Student: The target is bacterial translation initiation factor IF-3: MPTLQLFAKIQKLKRYLINHQIKAPEVRLITETGENLGVVKTYNALKRALEAELDLVEVSSGAVPPVCKILNFNKFQYQERLKERQSNKKIVKTETKEFRFGPHIGENDLLNKAKRAEEFIKDKNKVKISVVFKGREKAHPEIGEEKIKKFIAQLGDLIKIENNIEYKNGTMSALIAFKSAASS

The starting design is a 63-residue minibinder: SMLEDVLDAARRVKAGGMDEAYRIRDEYEDDEEMQMFLDSMEIVYNNGNIDELIDLTREVIAQ

A model of the two together, with the target as the first chain:
Amino acid sequence: MPTLQLFAKIQKLKRYLINHQIKAPEVRLITETGENLGVVKTYNALKRALEAELDLVEVSSGAVPPVCKILNFNKFQYQERLKERQSNKKIVKTETKEFRFGPHIGENDLLNKAKRAEEFIKDKNKVKISVVFKGREKAHPEIGEEKIKKFIAQLGDLIKIENNIEYKNGTMSALIAFKSAASS
Amino acid sequence: SMLEDVLDAARRVKAGGMDEAYRIRDEYEDDEEMQMFLDSMEIVYNNGNIDELIDLTREVIAQ
């Protein structure tokens, strides 16, 4: 979640070059109607934007020449903020989030992972808990089951167990989801 | 951590500009998430706002 938070905050720092701020001598122009006019002189693109009472906005600085669109800048910024929120929701909208740890995970680390899982559950996501056994740990599967049960207990009444605990290929796992009560 | 890597990259871009940004892209060639950060970082750098990006990253790390 912190990396997604940072990415969203960084998007708000982007300052689109508009109108006279665009220094490239030529631009690839997309008109106010969405028509691609190809490469044109920047001053002609600016003139067209001015005549339409709109703005020339550089939407891709990485291209050579840069890609510019004729549009209402205030509306564009608003729409970009909406897309940013939907993209963050899509990135965070994971059908199932897996939490992996060993059978000897410390109590504080287990509780911290459970707190993070609670946030995903409140957003109506599923959580997969995976205890990965290595070497001699495979001889003691009961320790992993105990950790899964403790993880689940921390989540309390918010969840339902979708699959019973299963142990396959050295990994013990359980799938949990938000409990669909009367509301949400 | 990704957050520490982003902070380090931003400081390097501030100091070395776009030439340094290209070197960082090569260093993180197989890291798609870092490439997404670098895309935004280059725009912010060219806008003159790289110091604000550095400050934001430090704030998120401190949380």
């Amino acid at each position: 979640m912190p990396t997604l938070q940072l990415f969203a905050k960084i998007q708000k720092l982007k300052r689109y070059l508009i109108n006279h701020q665009i220094k490239a001598p030529e631009v690839r122009l997309i008109t106010e109607t969405g028509e691609n006019l190809g490469v044109v002189k920047t001053y002609n693109a600016l003139k067209r934007a001015l005549e339409a009472e709109l703005d020339l906005v550089e939407v891709s600085s990485g291209a050579v020449p840069p890609v510019c669109k004729i549009l209402n800048f205030n509306k564009f910024q608003y729409q970009e903020r909406l897309k940013e929120r939907q993209s963050n929701k899509k990135i965070v909208k994971t059908e199932t989030k897996e939490f992996r740890f060993g059978p000897h995970i410390g109590e504080n680390d287990l509780l911290n992972k459970a707190k993070r899982a609670e946030e995903f559950i409140k957003d109506k996501n599923k959580v997969k808990i995976s205890v990965v056994f290595k070497g001699r740990e495979k001889a003691h599967p009961e320790i992993g089951e105990e950790k899964i049960k403790k993880f689940i207990a921390q989540l309390g009444d918010l969840i339902k167990i979708e699959n019973n605990i299963e142990y396959k290929n050295g990994t013990m796992s359980a799938l949990i989801a938000f409990k669909s009560a009367a509301s949400s | 951590s990704m957050l520490e890597d982003v902070l380090d990259a931003a400081r390097r871009v501030k100091a070395g500009g776009m030439d340094e940004a290209y070197r960082i892209r090569d260093e993180y060639e197989d890291d798609e998430e870092m490439q997404m950060f670098l895309d935004s970082m280059e725009i912010v750098y060219n806008n003159g706002n790289i110091d604000e990006l550095i400050d934001l990253t430090r704030e998120v790390i401190a949380q």

What is the site like?

Tutor: It spans a target helix from P2 to L13, the loop K14 to Y16, a strand and loop from E58 to G62, and a helical stretch from S87 to T94. All structures and binding effects here are computed estimates, untested by experiment. The starting design has no reliable pose. Each candidate is compared with the parent, the best design so far.

Student: After N47Y/T57S/V60R, does the binder bind more or less avidly?

Tutor: Less avidly, the prediction says. N47 lies in the binder's third helix, T57 and V60 in its fourth. Neither design docks convincingly, so contacts cannot explain the difference.

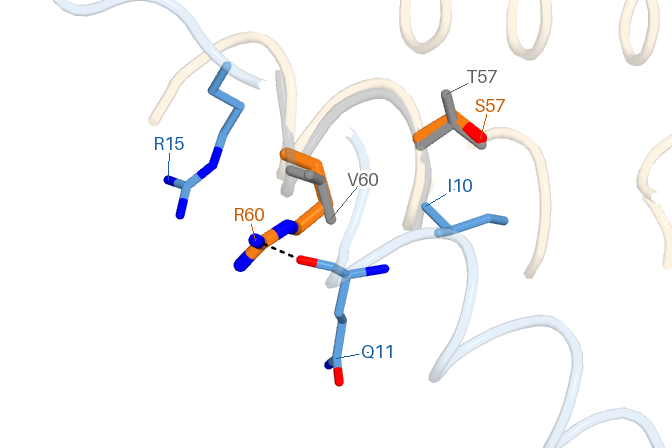
V60R and T57S with target I10, Q11 and R15, the old binder overlaid on the new pose, with old side chains gray, new ones orange and target residues blue. Throughout, dashed lines are the polar contacts of just the one model drawn; a bond that most other predictions lack is treated as absent in the text.

Student: Would E33V/S40E/Q63N hurt the binder's grip?

Tutor: No, it should improve it, and this becomes the parent. A credible pose appears. On helix 3, V33 packs against target I91 and T94. E40 lies against target F7, I10 and K14, hydrogen-bonds to Q11 and forms a salt bridge with K14. N63, at the tail, makes no lasting contact. A nonpolar side chain by isoleucine and an acid by lysine plausibly share the credit.

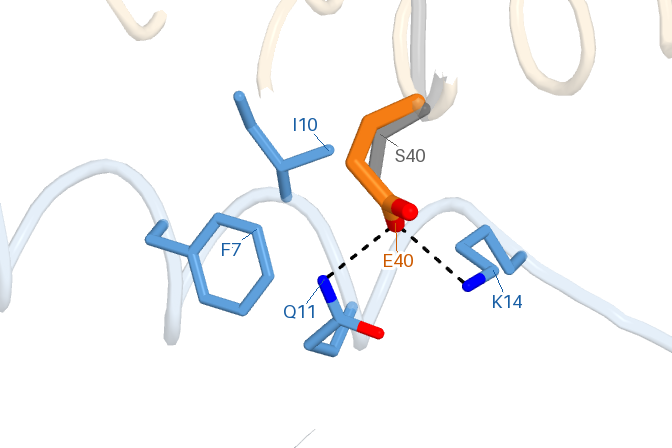
S40E with target F7, I10, Q11 and K14, the old binder overlaid on the new pose.

Student: Is L3P/M36I/L56V a poorer binder than the parent?

Tutor: Yes, it is predicted to be poorer, and the pose becomes uncertain. In the parent, L3 on helix 1 touches target P2 and L6, M36 touches S87 and K90, and L56 touches K9 and L13. Three contacts change together, so none can be singled out.

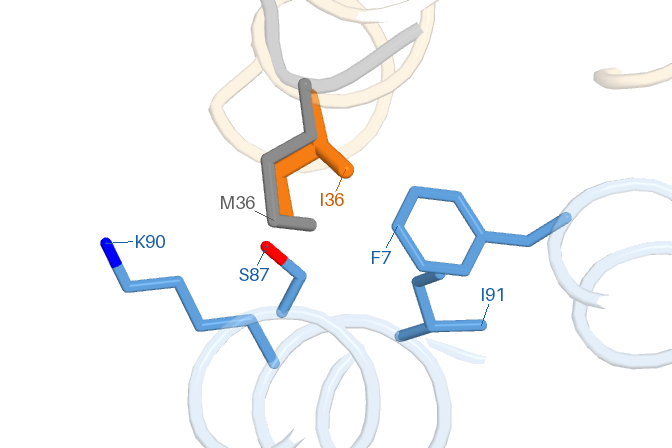
M36I overlaid on the parent's pose, with target F7, S87, K90 and I91.

Student: Which way does binding move with N46G/N47D/L56F?

Tutor: Sharply downward in the model, with no dependable pose. Binder N46 and N47 only graze the target around S61. Glycine may loosen helix 3, and phenylalanine may crowd target K9 and L13.

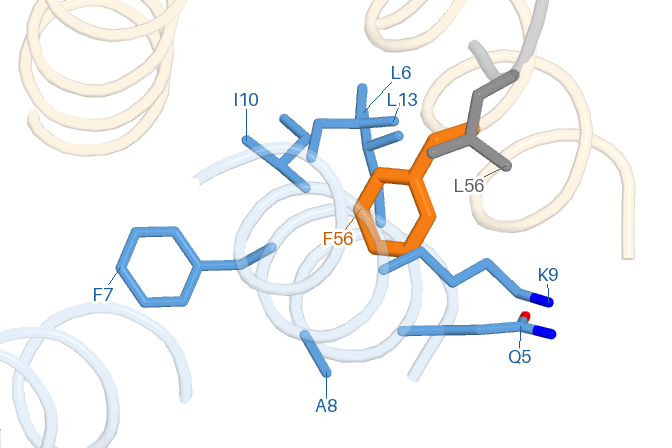
L56F overlaid on the parent's pose, with target L6, K9, I10 and L13.

Student: After F37Y/E40Y/L53M, is binding more or less avid?

Tutor: Far less avid, by prediction, and the docking is unresolved. Binder F37 sits among target T3, L6, F7 and I10, a largely nonpolar patch that may resist a hydroxyl. Y40 cannot keep the salt bridge, and L53's packing on target I10 is also at stake.

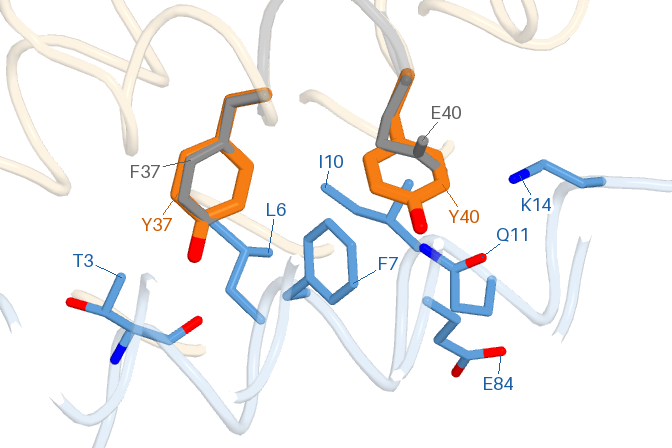
F37Y and E40Y overlaid on the parent's pose, with target L6, F7, I10, Q11 and K14.

Student: Would L3F/D30H/E40N weaken the grip?

Tutor: Yes, the expected weakening is severe, with no clear pose. Binder D30, in a loop, hardly reaches the target, while L3 touches its P2 and L6. Asparagine at 40 is shorter and neutral, probably a poor partner for target Q11 and K14.

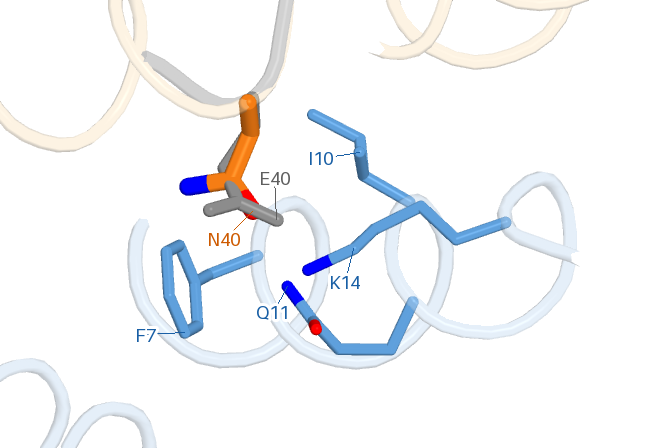
E40N overlaid on the parent's pose, with target F7, I10, Q11 and K14.

Student: Is V6F/E40R/L56Y a poorer binder?

Tutor: Yes, much poorer as modeled, and its placement is uncertain. Arginine brings positive charge toward target K14, inviting repulsion. Large rings also replace binder V6 and L56, which fit against target L6 and K9/L13 respectively.

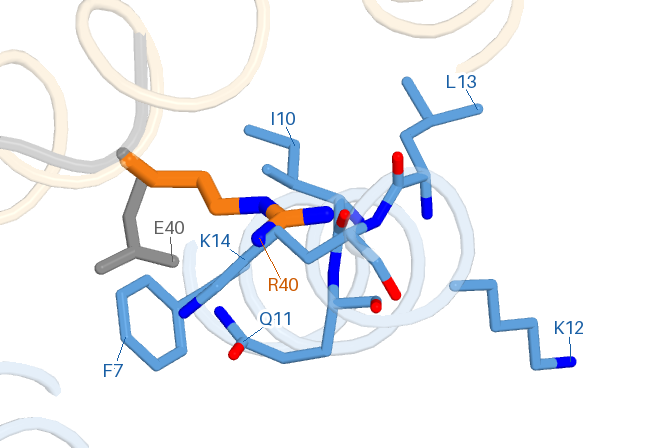
E40R overlaid on the parent's pose, with target F7, I10, Q11 and K14.

Student: What direction does V33E/M36D/N63Q take?

Tutor: Downward: computed binding deteriorates and no firm pose remains. Acids replace the side chains packed against target I91/T94 and S87/K90. Burying charge there may cost more than the nearby lysine repays. Binder position 63 had no steady contact to lose.

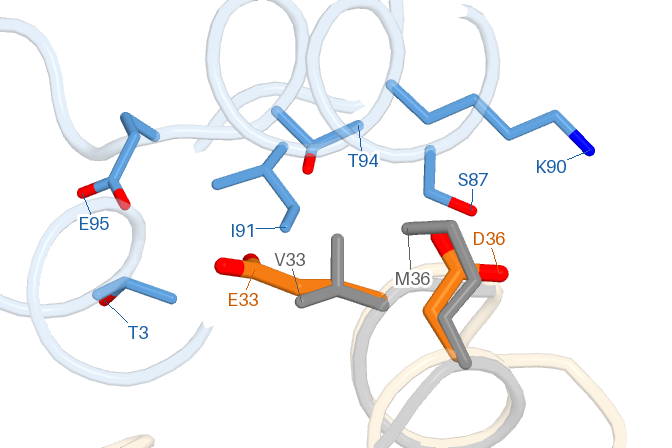
M36D and V33E overlaid on the parent's pose, with target S87, K90, I91 and T94.

Student: After D30E/F37Y/E52A, more or less avid?

Tutor: Much less, the model suggests, without a settled pose. D30E is conservative and peripheral, but alanine trims the side chain resting on target L13. F37Y again accompanies a large loss, casting suspicion on its hydroxyl without isolating it.

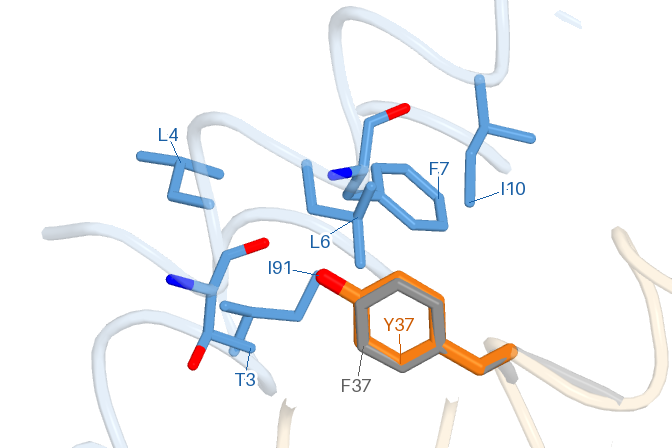
F37Y overlaid on the parent's pose, with target T3, L6, F7 and I10.

Student: Would E32P/L53Y/V60Y hurt the grip?

Tutor: Yes, binding should weaken, and the pose is no longer trustworthy. E32 only brushes target K90, but proline could disturb helix 3. Tyrosines may be too bulky where L53 meets target I10 and V60 meets P2, L6 and K9.

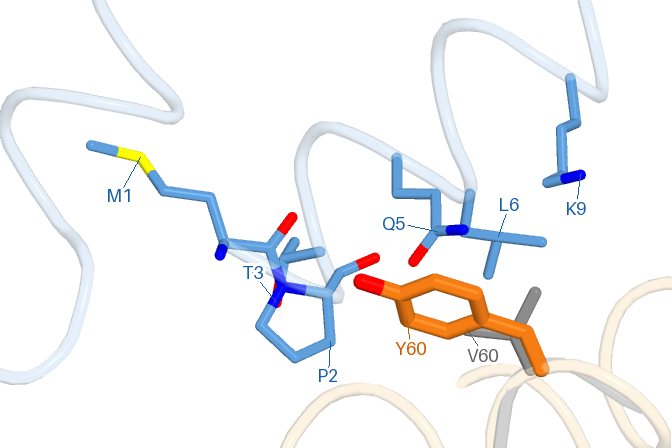
V60Y overlaid on the parent's pose, with target P2, Q5, L6 and K9.

Student: Is M2R/M36D/L56I poorer than the parent?

Tutor: Yes, poorer in the prediction, with doubtful docking. Binder M2 scarcely meets target T3, and L56I keeps a nonpolar group at the position facing K9 and L13. Aspartate again removes methionine's packing on target S87 and K90, a possible cause.

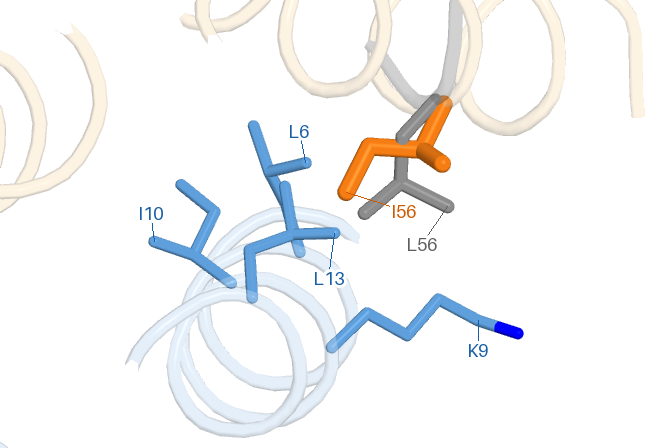
L56I overlaid on the parent's pose, with target L6, K9, I10 and L13.

Student: Which way does binding go with L3P/N46H/N47L?

Tutor: Strongly upward, as computed, giving a new parent. Where the asparagines made glancing contact, H46 packs on target S60 and forms backbone-to-backbone hydrogen bonds with S61 and G62, while L47 nestles against K14, Y16 and V59. P3 keeps leucine's contacts with target P2 and L6. Binder M2 gains packing on target T3, and L53 on L13. The end of helix 3 seems to have become a second anchor.

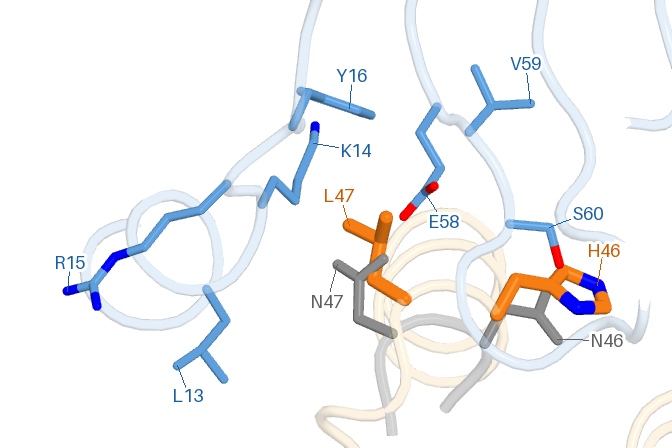
N47L and N46H with target K14, Y16, V59 and S60.

Student: After V33T/F37I/V44T, is binding more or less avid?

Tutor: Far less avid in the model, with no convincing pose. Threonines add polarity where the valines meet target T94 and L13. Isoleucine probably cannot fill the space of F37's ring against target L6, F7 and I10.

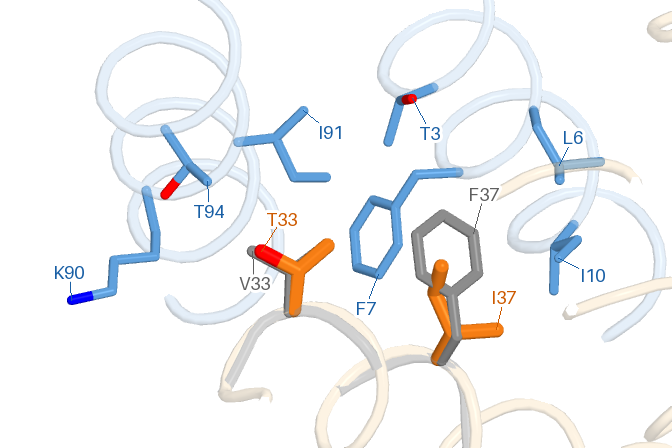
F37I and V33T overlaid on the parent's pose, with target L6, F7, I10 and T94.

Student: Would R25M/M36I/L56V hurt the grip?

Tutor: No, it is predicted to improve it, and this becomes the parent. I36 keeps methionine's contacts with target S87 and K90 and adds F7 and I91, bridging two helices. F37 also reaches I91. V56 retains target K9 but gives up L13, and P3 slips away from P2 and L6. Position 25, on helix 2, has no steady contact before or after.

M36I and L56V fared worse earlier, alongside L3P. Their value apparently depends on context, perhaps the anchor at 46 and 47, perhaps R25M.

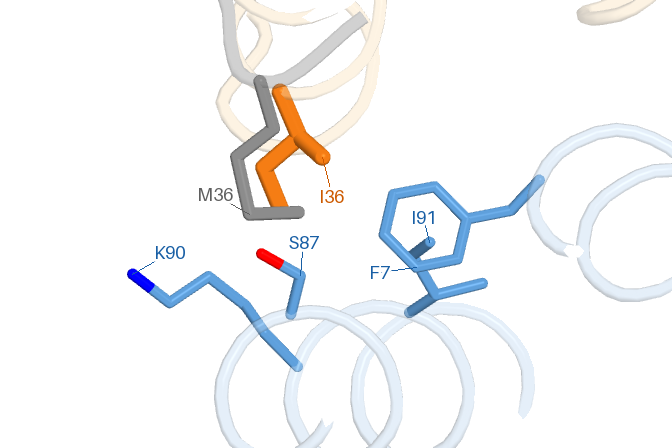
M36I with target F7, S87, K90 and I91.

Student: Is V33A/F37I/V44M a poorer binder?

Tutor: Yes, far poorer by prediction, and the pose is lost. Alanine offers less surface to target I91 and T94, methionine may crowd L13, and the central ring at 37 is gone again.

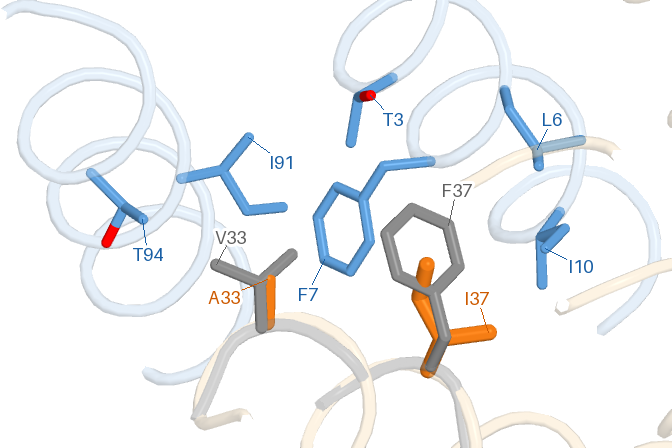
F37I and V33A overlaid on the parent's pose, with target F7, I10, I91 and T94.

Student: What direction does P3D/E40Q/N49Q take?

Tutor: Downward in predicted binding, though it stays docked. Q40 hydrogen-bonds to target Q11 and K14 but forms no salt bridge. Q49 loses N49's hydrogen bond to the backbone of target L13. D3 gains packing on target L6, while binder M2, V44 and L53 each lose a contact. Either lost polar interaction could matter.

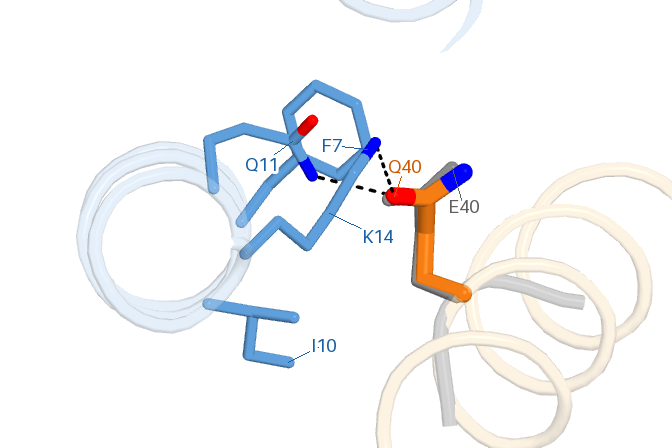
E40Q with target F7, I10, Q11 and K14.

Student: After V6I/I36M/E40D, more or less avid?

Tutor: Much less avid, the model indicates, with no reliable pose. Aspartate keeps the charge but may fall short of target Q11 and K14. Methionine may give up I36's contacts with target F7 and I91, and isoleucine adds bulk against L6.

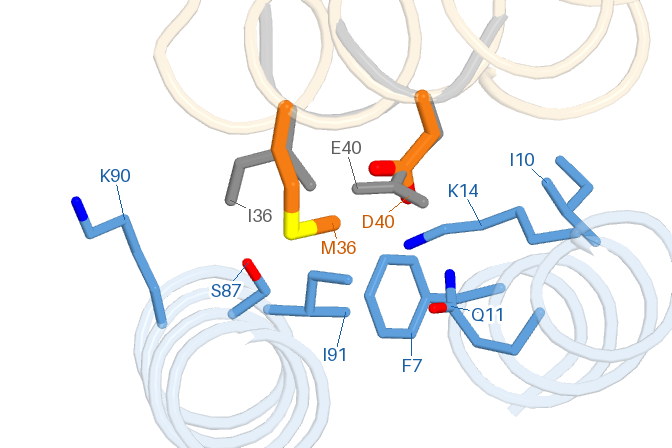
E40D and I36M overlaid on the parent's pose, with target F7, Q11, K14, K90 and I91.

Student: Which design is best overall?

Tutor: The one combining E33V/S40E/Q63N, L3P/N46H/N47L and R25M/M36I/L56V. It has a confidently modeled interface and far better predicted binding than the start: SMPEDVLDAARRVKAGGMDEAYRIMDEYEDDEVMQIFLDEMEIVYHLGNIDELIDVTREVIAN

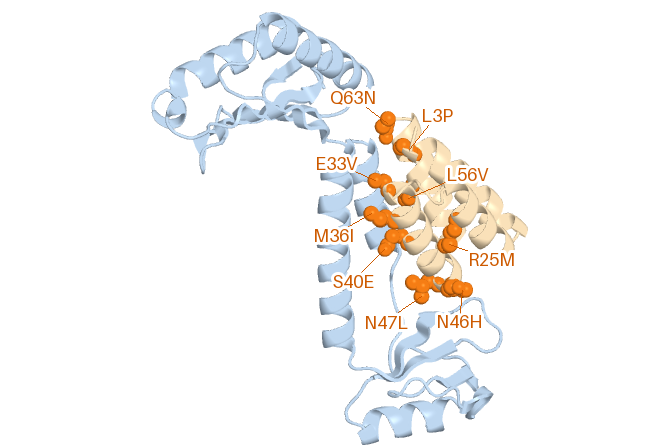
The final complex, with the target pale blue, the binder pale orange and side chains changed from the start as orange spheres.

Student: What does this target want from a binder?

Tutor: The predictions favor a nonpolar core on binder helix 3, with V33, I36 and F37 covering target F7, I10, I91 and T94. Position 40 appears to need glutamate's length and charge to engage target Q11 and K14. Further along, they favor H46 against the target's S60 and S61, and a nonpolar L47 against Y16 and V59. Helix 4 contributes N49's hydrogen bond to target L13 and aliphatic packing from L53, V56 and V60, while V6 rests on target L6.

They disfavor acids at 33 or 36, tyrosine or isoleucine at 37, replacing E40, and aromatic rings at 53, 56 or 60. Since substitutions always came in threes, each of these preferences is an inference.